# Substitutions in a nanobody against a CENP-V/GFA domain-containing protein

The target was a CENP-V/GFA domain-containing protein from Alphaproteobacteria.

Target sequence: MAAETTAQHSQTGGCYCGKVRYAITERPLVKGQCHCRACQYMAGGAPQYFLLVPPTGFAWTRGRPASYQRQDVPNSVTRQFCPECGTQLVTRRQDNPAIVVKVGTLDDASRFSPRVAICHAQAQPFHHVPDGVPIFDDLPPG

Starting nanobody, numbered sequentially along the chain: EVQLVESGGGLVQAGGSLRLSCVASGITFNLYAMAWYRQPPGNERDWVATILGGSTSYADSVKGRFTVSRDNAKNTLYLQMNSLEPEDTATYYCWDFSQEIWGQGTLVTVSS

Predicted structure:
Amino acid sequence: MAAETTAQHSQTGGCYCGKVRYAITERPLVKGQCHCRACQYMAGGAPQYFLLVPPTGFAWTRGRPASYQRQDVPNSVTRQFCPECGTQLVTRRQDNPAIVVKVGTLDDASRFSPRVAICHAQAQPFHHVPDGVPIFDDLPPG
Amino acid sequence: EVQLVESGGGLVQAGGSLRLSCVASGITFNLYAMAWYRQPPGNERDWVATILGGSTSYADSVKGRFTVSRDNAKNTLYLQMNSLEPEDTATYYCWDFSQEIWGQGTLVTVSS
Repeated sequence: MAAETTAQHSQTGGCYCGKVRYAITERPLVKGQCHCRACQYMAGGAPQYFLLVPPTGFAWTRGRPASYQRQDVPNSVTRQFCPECGTQLVTRRQDNPAIVVKVGTLDDASRFSPRVAICHAQAQPFHHVPDGVPIFDDLPPG
Repeated sequence: EVQLVESGGGLVQAGGSLRLSCVASGITFNLYAMAWYRQPPGNERDWVATILGGSTSYADSVKGRFTVSRDNAKNTLYLQMNSLEPEDTATYYCWDFSQEIWGQGTLVTVSS
């Protein structure tokens, strides 16, 4: 019933091998790029392009991701990825129930445009932020 | 549908203060990521301030003088503008990052 009224904002995606898949059924809260070092490790040196999605608008539709949370760093995030092919799919913050979806895993990412840049204090010289996009030096709390 | 309506603009002497309001209708979760922009006469629209979750960020030209805040119970975004300068003269717009919509704007004129 309620899911039918949000279908026009639907997006789908998944890992490279196709074994873990998801659906997004609500409008993202934020479309952005994160320049932190952890995101650089996960994205092969690039900023991590992301959608922040309400938890009610995200669902796994095939398979189960594996999870990783670094134990030697306080307030670390949980990173969910495909255990077969390694694709980084989502990040879950301890202080925010919204889901961080990795734009590279969308079936159609061609319409993505970041609207904020975060953690820019850690950016590399080769990272680009589009003109007019607000820049935060750090990760916003909560 | 979401609509944004700005208010609180007007004529003020340099050094004065104004508080702008942006009332959002049809939003239940979407005040999470909001911004203020301004368009000086004859110029392009410039970013002023963003509120994102519990965090705020400001353009260098307004840091320490302007404060963005929100009241979710009233679906309202605020911009408190202190120590106004003639260079702050502009039409001020609010922006919703989720809906990707602008308000109609409210004019602020700062006289010297």

The structures and effects described here were predicted by a structural model and have not been verified by measurement.

Candidate 1. The substitution was F to L at position 97, in CDR3, where the phenylalanine rested against target R115. With this change, binding to the target was predicted to be poorer. The candidate could not be placed reliably on the target, so any reason is tentative, but a flat ring may suit the arginine side chain better than a branched one. The starting design remained the parent, the best design so far and the basis for the next candidate.

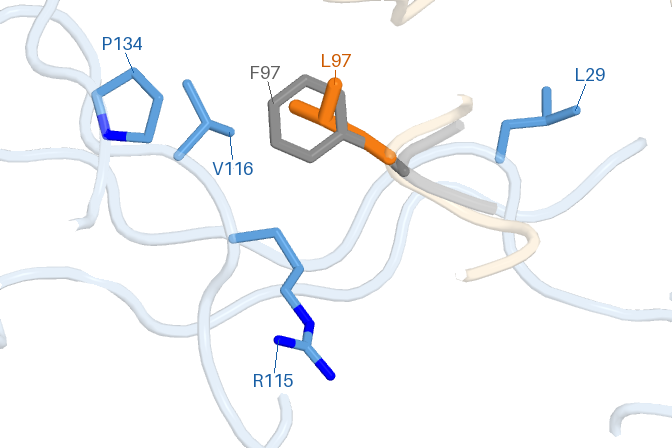
F to L at position 97, with the old side chain in gray, the new one in orange, and target L29, R115, V116 and P134 in blue. Only one of the repeated predictions is pictured each time, with dashes for its possible hydrogen bonds; the text follows the consensus of the predictions, so the two can differ.

Candidate 2. S was changed to Q at position 98, in CDR3. The serine hydrogen-bonded to the backbone of target P28 and touched target L29. Should the binder carry this substitution, its affinity was expected to rise sharply. The glutamine bonded to the backbone of target R27 and lay along R27, P28 and L29. Its greater length probably let it cover more of this stretch while still offering a polar group to the backbone. This candidate became the parent.

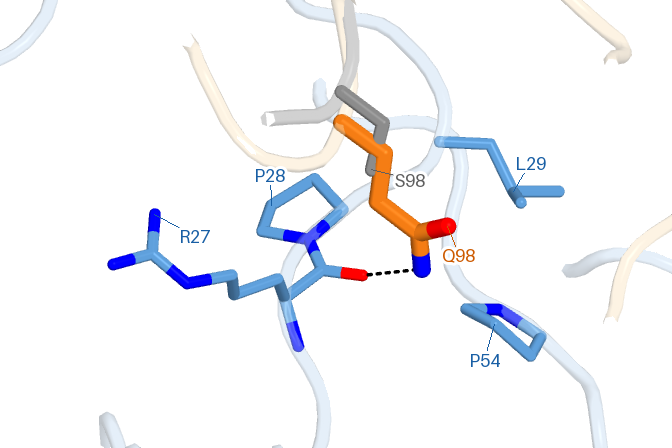
S to Q at position 98, beside target R27, P28, L29 and P54.

Candidate 3. I was changed to R at position 101, a CDR3 residue with no consistent contact with the target. Given this substitution, the binder was predicted to bind much worse, and it was not kept. No dependable complex emerged, and the contacts do not explain the loss. The isoleucine may help support the shape of CDR3.

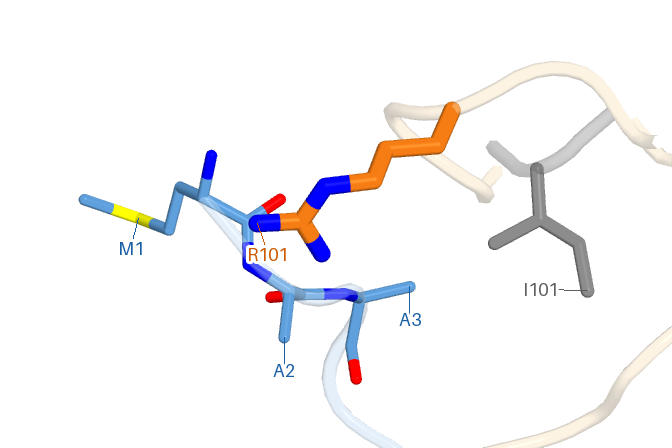
I to R at position 101, overlaid on the parent's pose, with target M1, A2 and A3.

Candidate 4. F to L at position 97 was made in the parent carrying Q98, where the ring touched target R115 and V116. The point to note about this substitution was that it greatly weakened the predicted interaction. The binding position was again uncertain. Leucine had now fared badly in both backgrounds, suggesting that hydrophobic character alone was not enough here. The parent was retained.

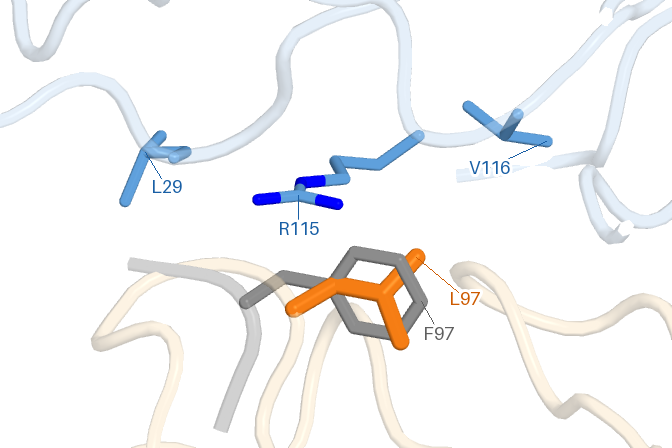
F to L at position 97, near target L29, R115 and V116.

Candidate 5. F was changed to Y at position 97, replacing the same ring that lay against target R115 and V116. The modeled complex suggested that this substitution tightened binding relative to the parent. Tyrosine touched the same residues, so the contacts alone do not explain the gain. It preserved the aromatic face, and its hydroxyl may have suited the polar surroundings of the arginine. Y97 was carried forward.

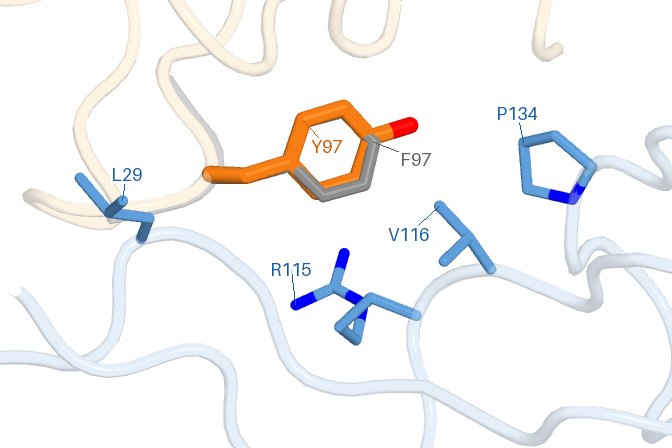
F to Y at position 97, near target L29, R115, V116 and P134.

Candidate 6. E was changed to D at position 100, in CDR3, where the glutamate formed a salt bridge with target K31. With this substitution, predicted binding was far poorer, and the parent stood. The model settled on no reliable arrangement. Aspartate has the same charge but is one methylene shorter, so reach to the lysine was probably important.

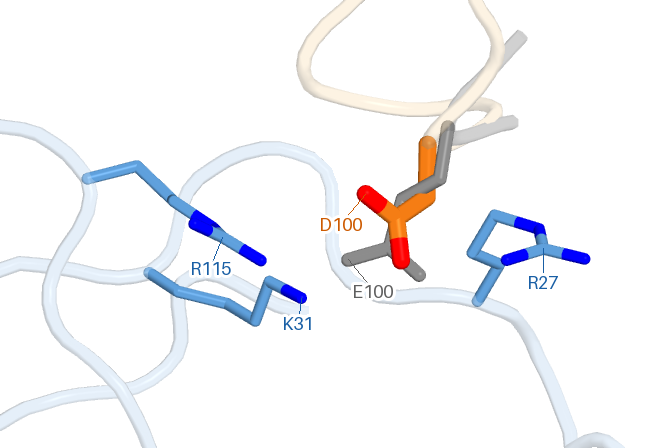
E to D at position 100, with target R27, K31 and R115.

Candidate 7. Two CDR2 substitutions came together, T to M at position 50 and L to I at position 52. The threonine touched target P134 and F136, and the leucine nestled among target V30, V116, F136 and P140. Should the binder carry both, its affinity was expected to fall steeply. M50 met target V116 and F136, while I52 kept only P140. Elsewhere, binder A33 left target V30, S55 shifted from target F136 to P141, and S57 lost its bond to the backbone of target I135, although Y32 gained one to target N96. The new shapes seemed to unseat CDR2, but this candidate could not separate their effects. Neither was kept.

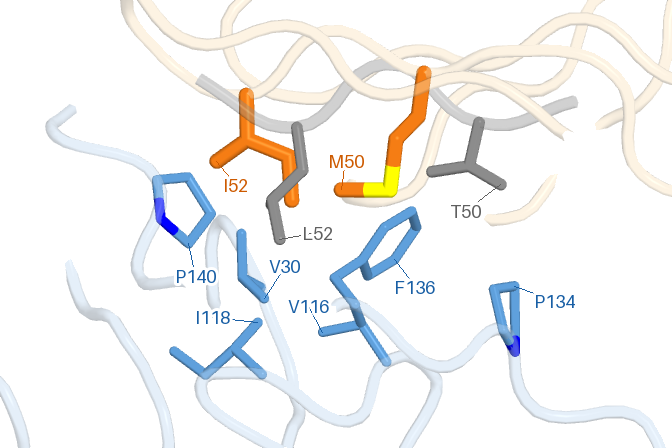
T to M at position 50 and L to I at position 52, among target V30, V116, P134, F136 and P140.

Candidate 8. G was changed to S at position 54, in CDR2, where the glycine made a backbone-to-backbone hydrogen bond with target P141. Given serine, the binder was predicted to bind much worse. S54 only grazed P141, and binder Y32 lost its bond to the backbone of target G142. Glycine permits backbone angles and close approaches that other residues resist, which this loop probably needed. The parent was unchanged.

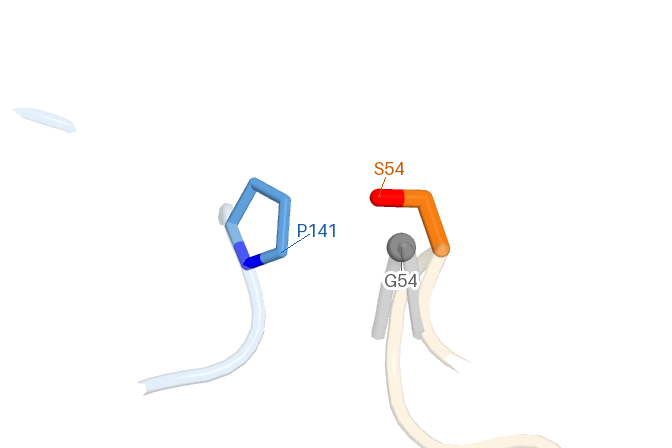
G to S at position 54, beside target P141.

Candidate 9. S was changed to K at position 55, in CDR2, where the serine sat against target F136 and P140. The main computed effect was a much weaker interaction. The lysine kept those contacts, reached target P141 and formed a salt bridge with target D138, but the backbone bond between binder G54 and target P141 disappeared. The new charge pair apparently could not repay a disturbance to the loop's close fit, and the candidate was dropped.

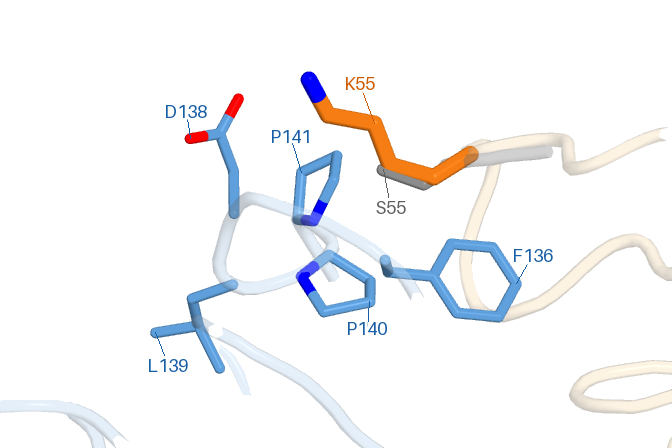
S to K at position 55, with target F136, D138, P140 and P141.

Candidate 10. Q was changed to I at position 98. The glutamine bonded to the backbone of target R27 and leaned on R27 and L29. The model suggested that isoleucine greatly loosened binding relative to the parent, which was retained. No trustworthy placement was found. Unlike serine and glutamine, isoleucine has no side-chain group that can hydrogen-bond to the target backbone, a plausible reason for the loss.

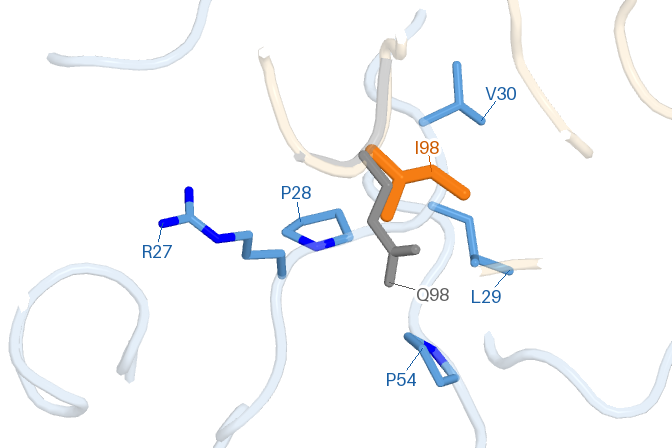
Q to I at position 98, overlaid on the parent's pose, with target R27, P28, L29, V30 and P54.

Candidate 11. L to I at position 52 was made alone, at the binder leucine that touched target V30, V116, F136 and P140. With this change, binding was predicted to be far poorer. Isoleucine retained only V30 and P140, and binder A33 again left target V30, though Y32 gained a bond to target N96. Moving the branch closer to the backbone probably spoiled the fit. This substitution was thus harmful without M50, whose own effect remained unknown. Leucine stayed.

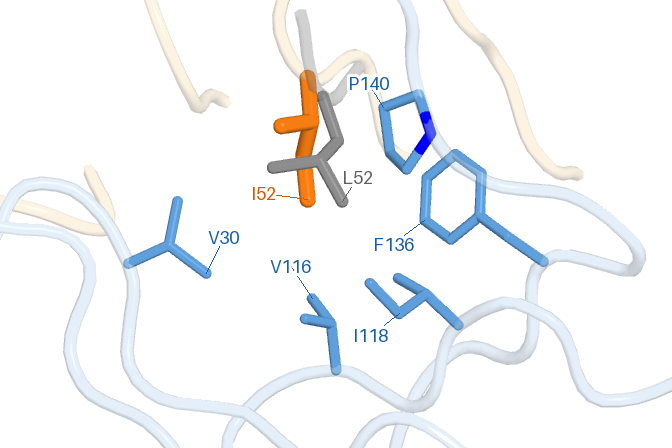
L to I at position 52, among target V30, V116, I118, F136 and P140.

Candidate 12. G to T at position 53, in CDR2, was combined with E to D at position 100. The glycine lightly brushed target P141 and G142, and the glutamate paired with target K31. Should the binder carry this pair, its affinity was expected to drop greatly. The complex could not be modeled with confidence. D100 had been damaging alone and could account for the result, so little could be inferred about T53. Both were discarded.

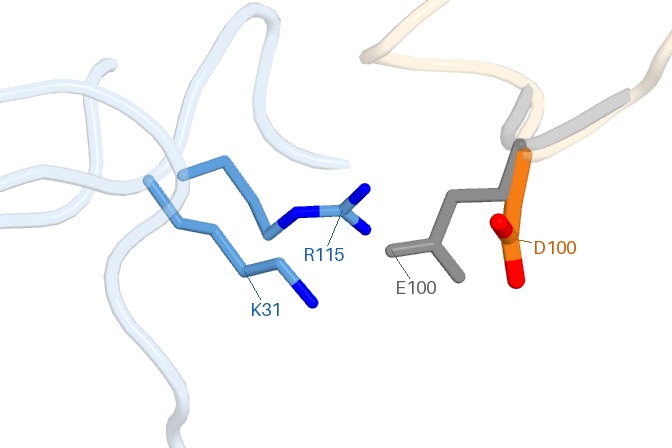
E to D at position 100, overlaid on the parent's pose, with target K31 and R115.

Candidate 13. F to Y at position 29, in CDR1, was combined with S to A at position 57, in CDR2. The phenylalanine had no lasting target contact, while the serine bonded to the backbone of target I135 and touched F136. Given both substitutions, the binder was predicted to bind better. Y29 reached target L29 and P54, and A57 stayed against target F136 without the hydrogen bond. Binder Y32 also gained contact with target L29, and Y97 with target V30. The broader nonpolar contact may have outweighed the lost bond, although neither substitution could be credited alone. This candidate became the parent.

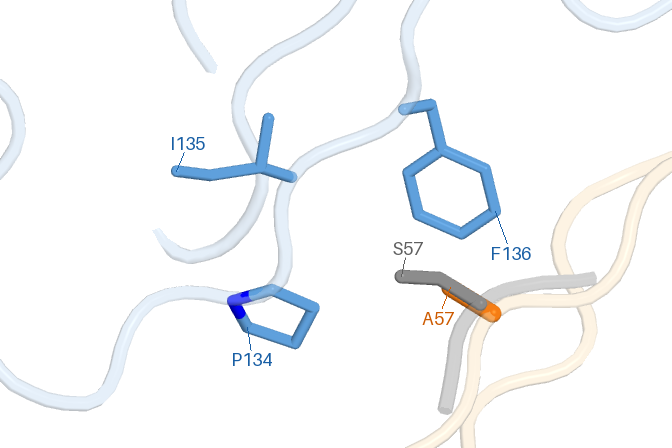
S to A at position 57, beside target P134, I135 and F136.

Candidate 14. Y to H at position 32, in CDR1, came with Y to Q at position 97. Y32 touched target L29, L52 and G142 and hydrogen-bonded to target N96 and the G142 backbone, while Y97 covered target V30, R115 and V116. What mattered about this pair was that it severely weakened the modeled interaction. H32 kept only target L29, and Q97 touched target R115 and bonded to the backbone of K31. Binder A33 also lost its contact with target V30, Q98 its contact with target P28, and G54 its bond to target P141. The smaller, more polar residues probably could not fill the space the tyrosines left, though their separate effects were unknown. The parent was kept.

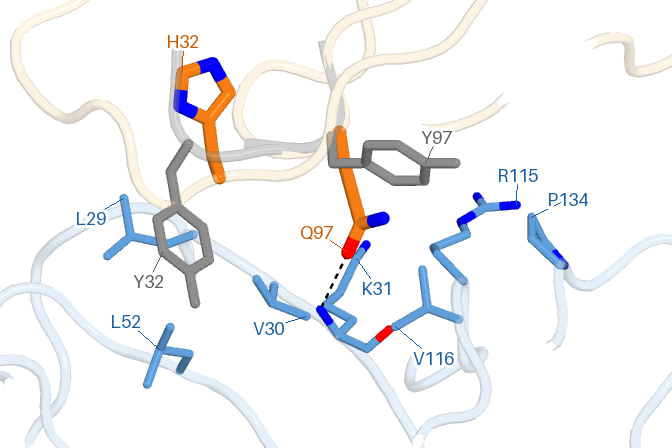
Y to H at position 32 and Y to Q at position 97, with target L29, V30, K31, L52, R115 and V116.

Candidate 15. G to R at position 54 was paired with E to L at position 100. The glycine made its backbone bond to target P141, and in this parent the glutamate formed salt bridges with target K31 and R115. The model suggested that the pair loosened binding greatly relative to the parent, and it gave no convincing arrangement of the chains. Crowding in CDR2, loss of the negative charge, or both could have been responsible. Neither substitution was carried forward.

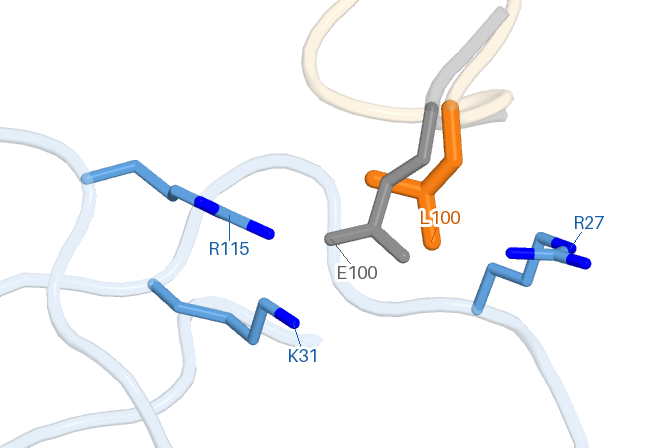
E to L at position 100, overlaid on the parent's pose, with target R27, K31 and R115.

Candidate 16. Y was changed to F at position 97, where the tyrosine lay against target V30, R115 and V116. With this substitution, binding was expected to be poorer. Phenylalanine kept R115 and V116 but not V30, and binder Y32 lost touch with target L29. Together with candidate 5, this indicated that the hydroxyl helped, perhaps by positioning the ring, since no hydrogen bond from it to the target was seen. Tyrosine stayed.

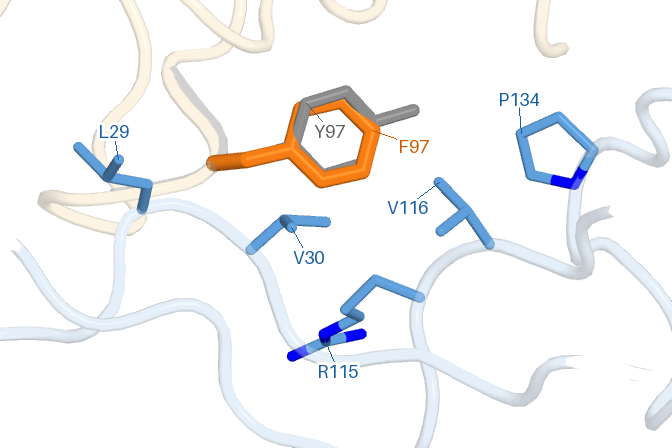
Y to F at position 97, near target L29, V30, R115, V116 and P134.

Candidate 17. Y to W at position 29 was combined with G to V at position 53. The tyrosine rested on target L29 and P54, and the glycine skimmed target P141 and G142. Should the binder carry both, its affinity was predicted to fall a long way. No reliable complex was available to show why. Either the larger ring or a branched residue in the glycine-rich turn might have fitted badly. The parent was retained.

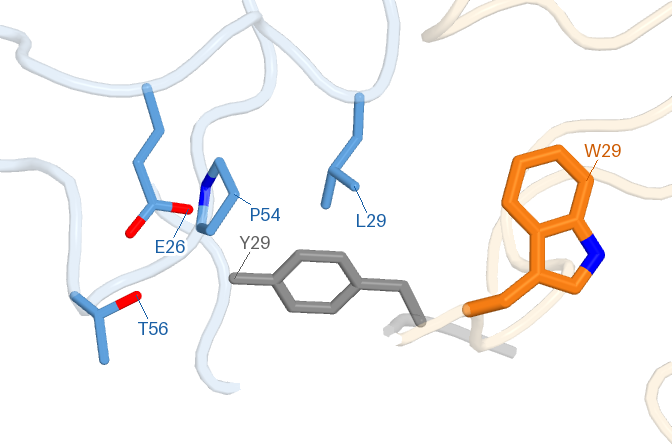
Y to W at position 29, with target E26, L29, P54 and T56.

Candidate 18. L to I at position 52 was made in the parent carrying Y29 and A57, where the leucine still touched target V30, V116, F136 and P140. Given isoleucine, the binder was predicted to bind worse, and the substitution was not kept. This time I52 held V116 and F136 but lost V30 and P140. Binder Y32 gave up its contact and bond with target G142 and met V30, while A33 once more left target V30. Isoleucine seemed able to reach part of this patch, whereas leucine spanned it.

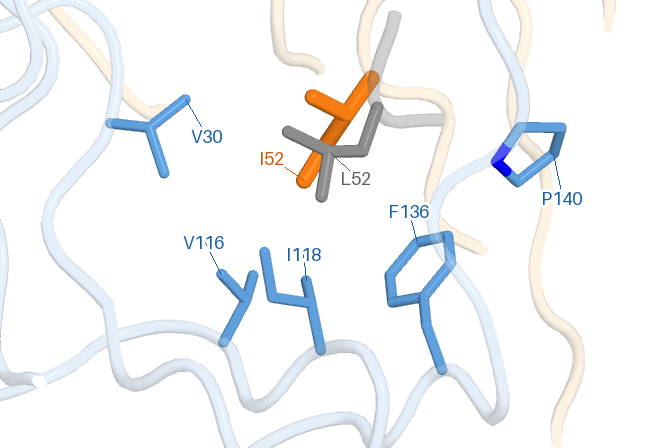
L to I at position 52 in the parent carrying Y29 and A57, among target V30, V116, I118, F136 and P140.

The best design was candidate 13, which carried F to Y at position 29, S to A at position 57, F to Y at position 97 and S to Q at position 98. It was predicted to bind far better than the starting nanobody, and its interface was modeled with confidence.

Final sequence: EVQLVESGGGLVQAGGSLRLSCVASGITYNLYAMAWYRQPPGNERDWVATILGGSTAYADSVKGRFTVSRDNAKNTLYLQMNSLEPEDTATYYCWDYQQEIWGQGTLVTVSS

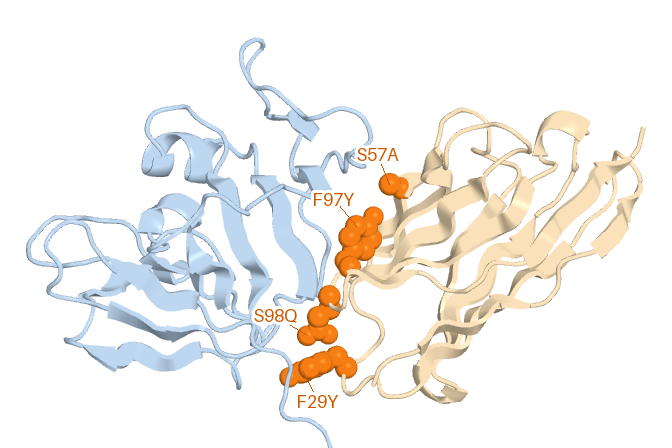
The whole final complex, with the target in pale blue, the binder in pale orange and the side chains that differ from the start as orange spheres.

In CDR3, the predictions favored an aromatic residue at position 97, with tyrosine the best of those tried, against target V30, R115 and V116. Position 98 did best with glutamine, long and polar enough to lie along target R27 to L29 and bond to the backbone. Position 100 called for the reach of glutamate, and probably its charge, toward target K31 and R115.

In CDR2, the predictions favored leucine at position 52, spanning target V30, V116, F136 and P140, and glycine at position 54 for the backbone bond to target P141. Small residues at positions 50, 55 and 57 lay around target F136, with binder A33 on target V30 and framework W47 on target P134. In CDR1, tyrosines at positions 29 and 32 covered the area around target L29, and Y32 added bonds to target N96 and G142. The evidence for positions 29, 32, 50, 53 and 57 came only from paired substitutions.

The predictions argued against leucine at position 97, isoleucine at 52 or 98, aspartate at 100, lysine at 55, arginine at 101 and a side chain at 54. Even conservative substitutions could be costly, and the modeled target appeared to reward close fit and intact backbone bonding at P141 more than an added salt bridge.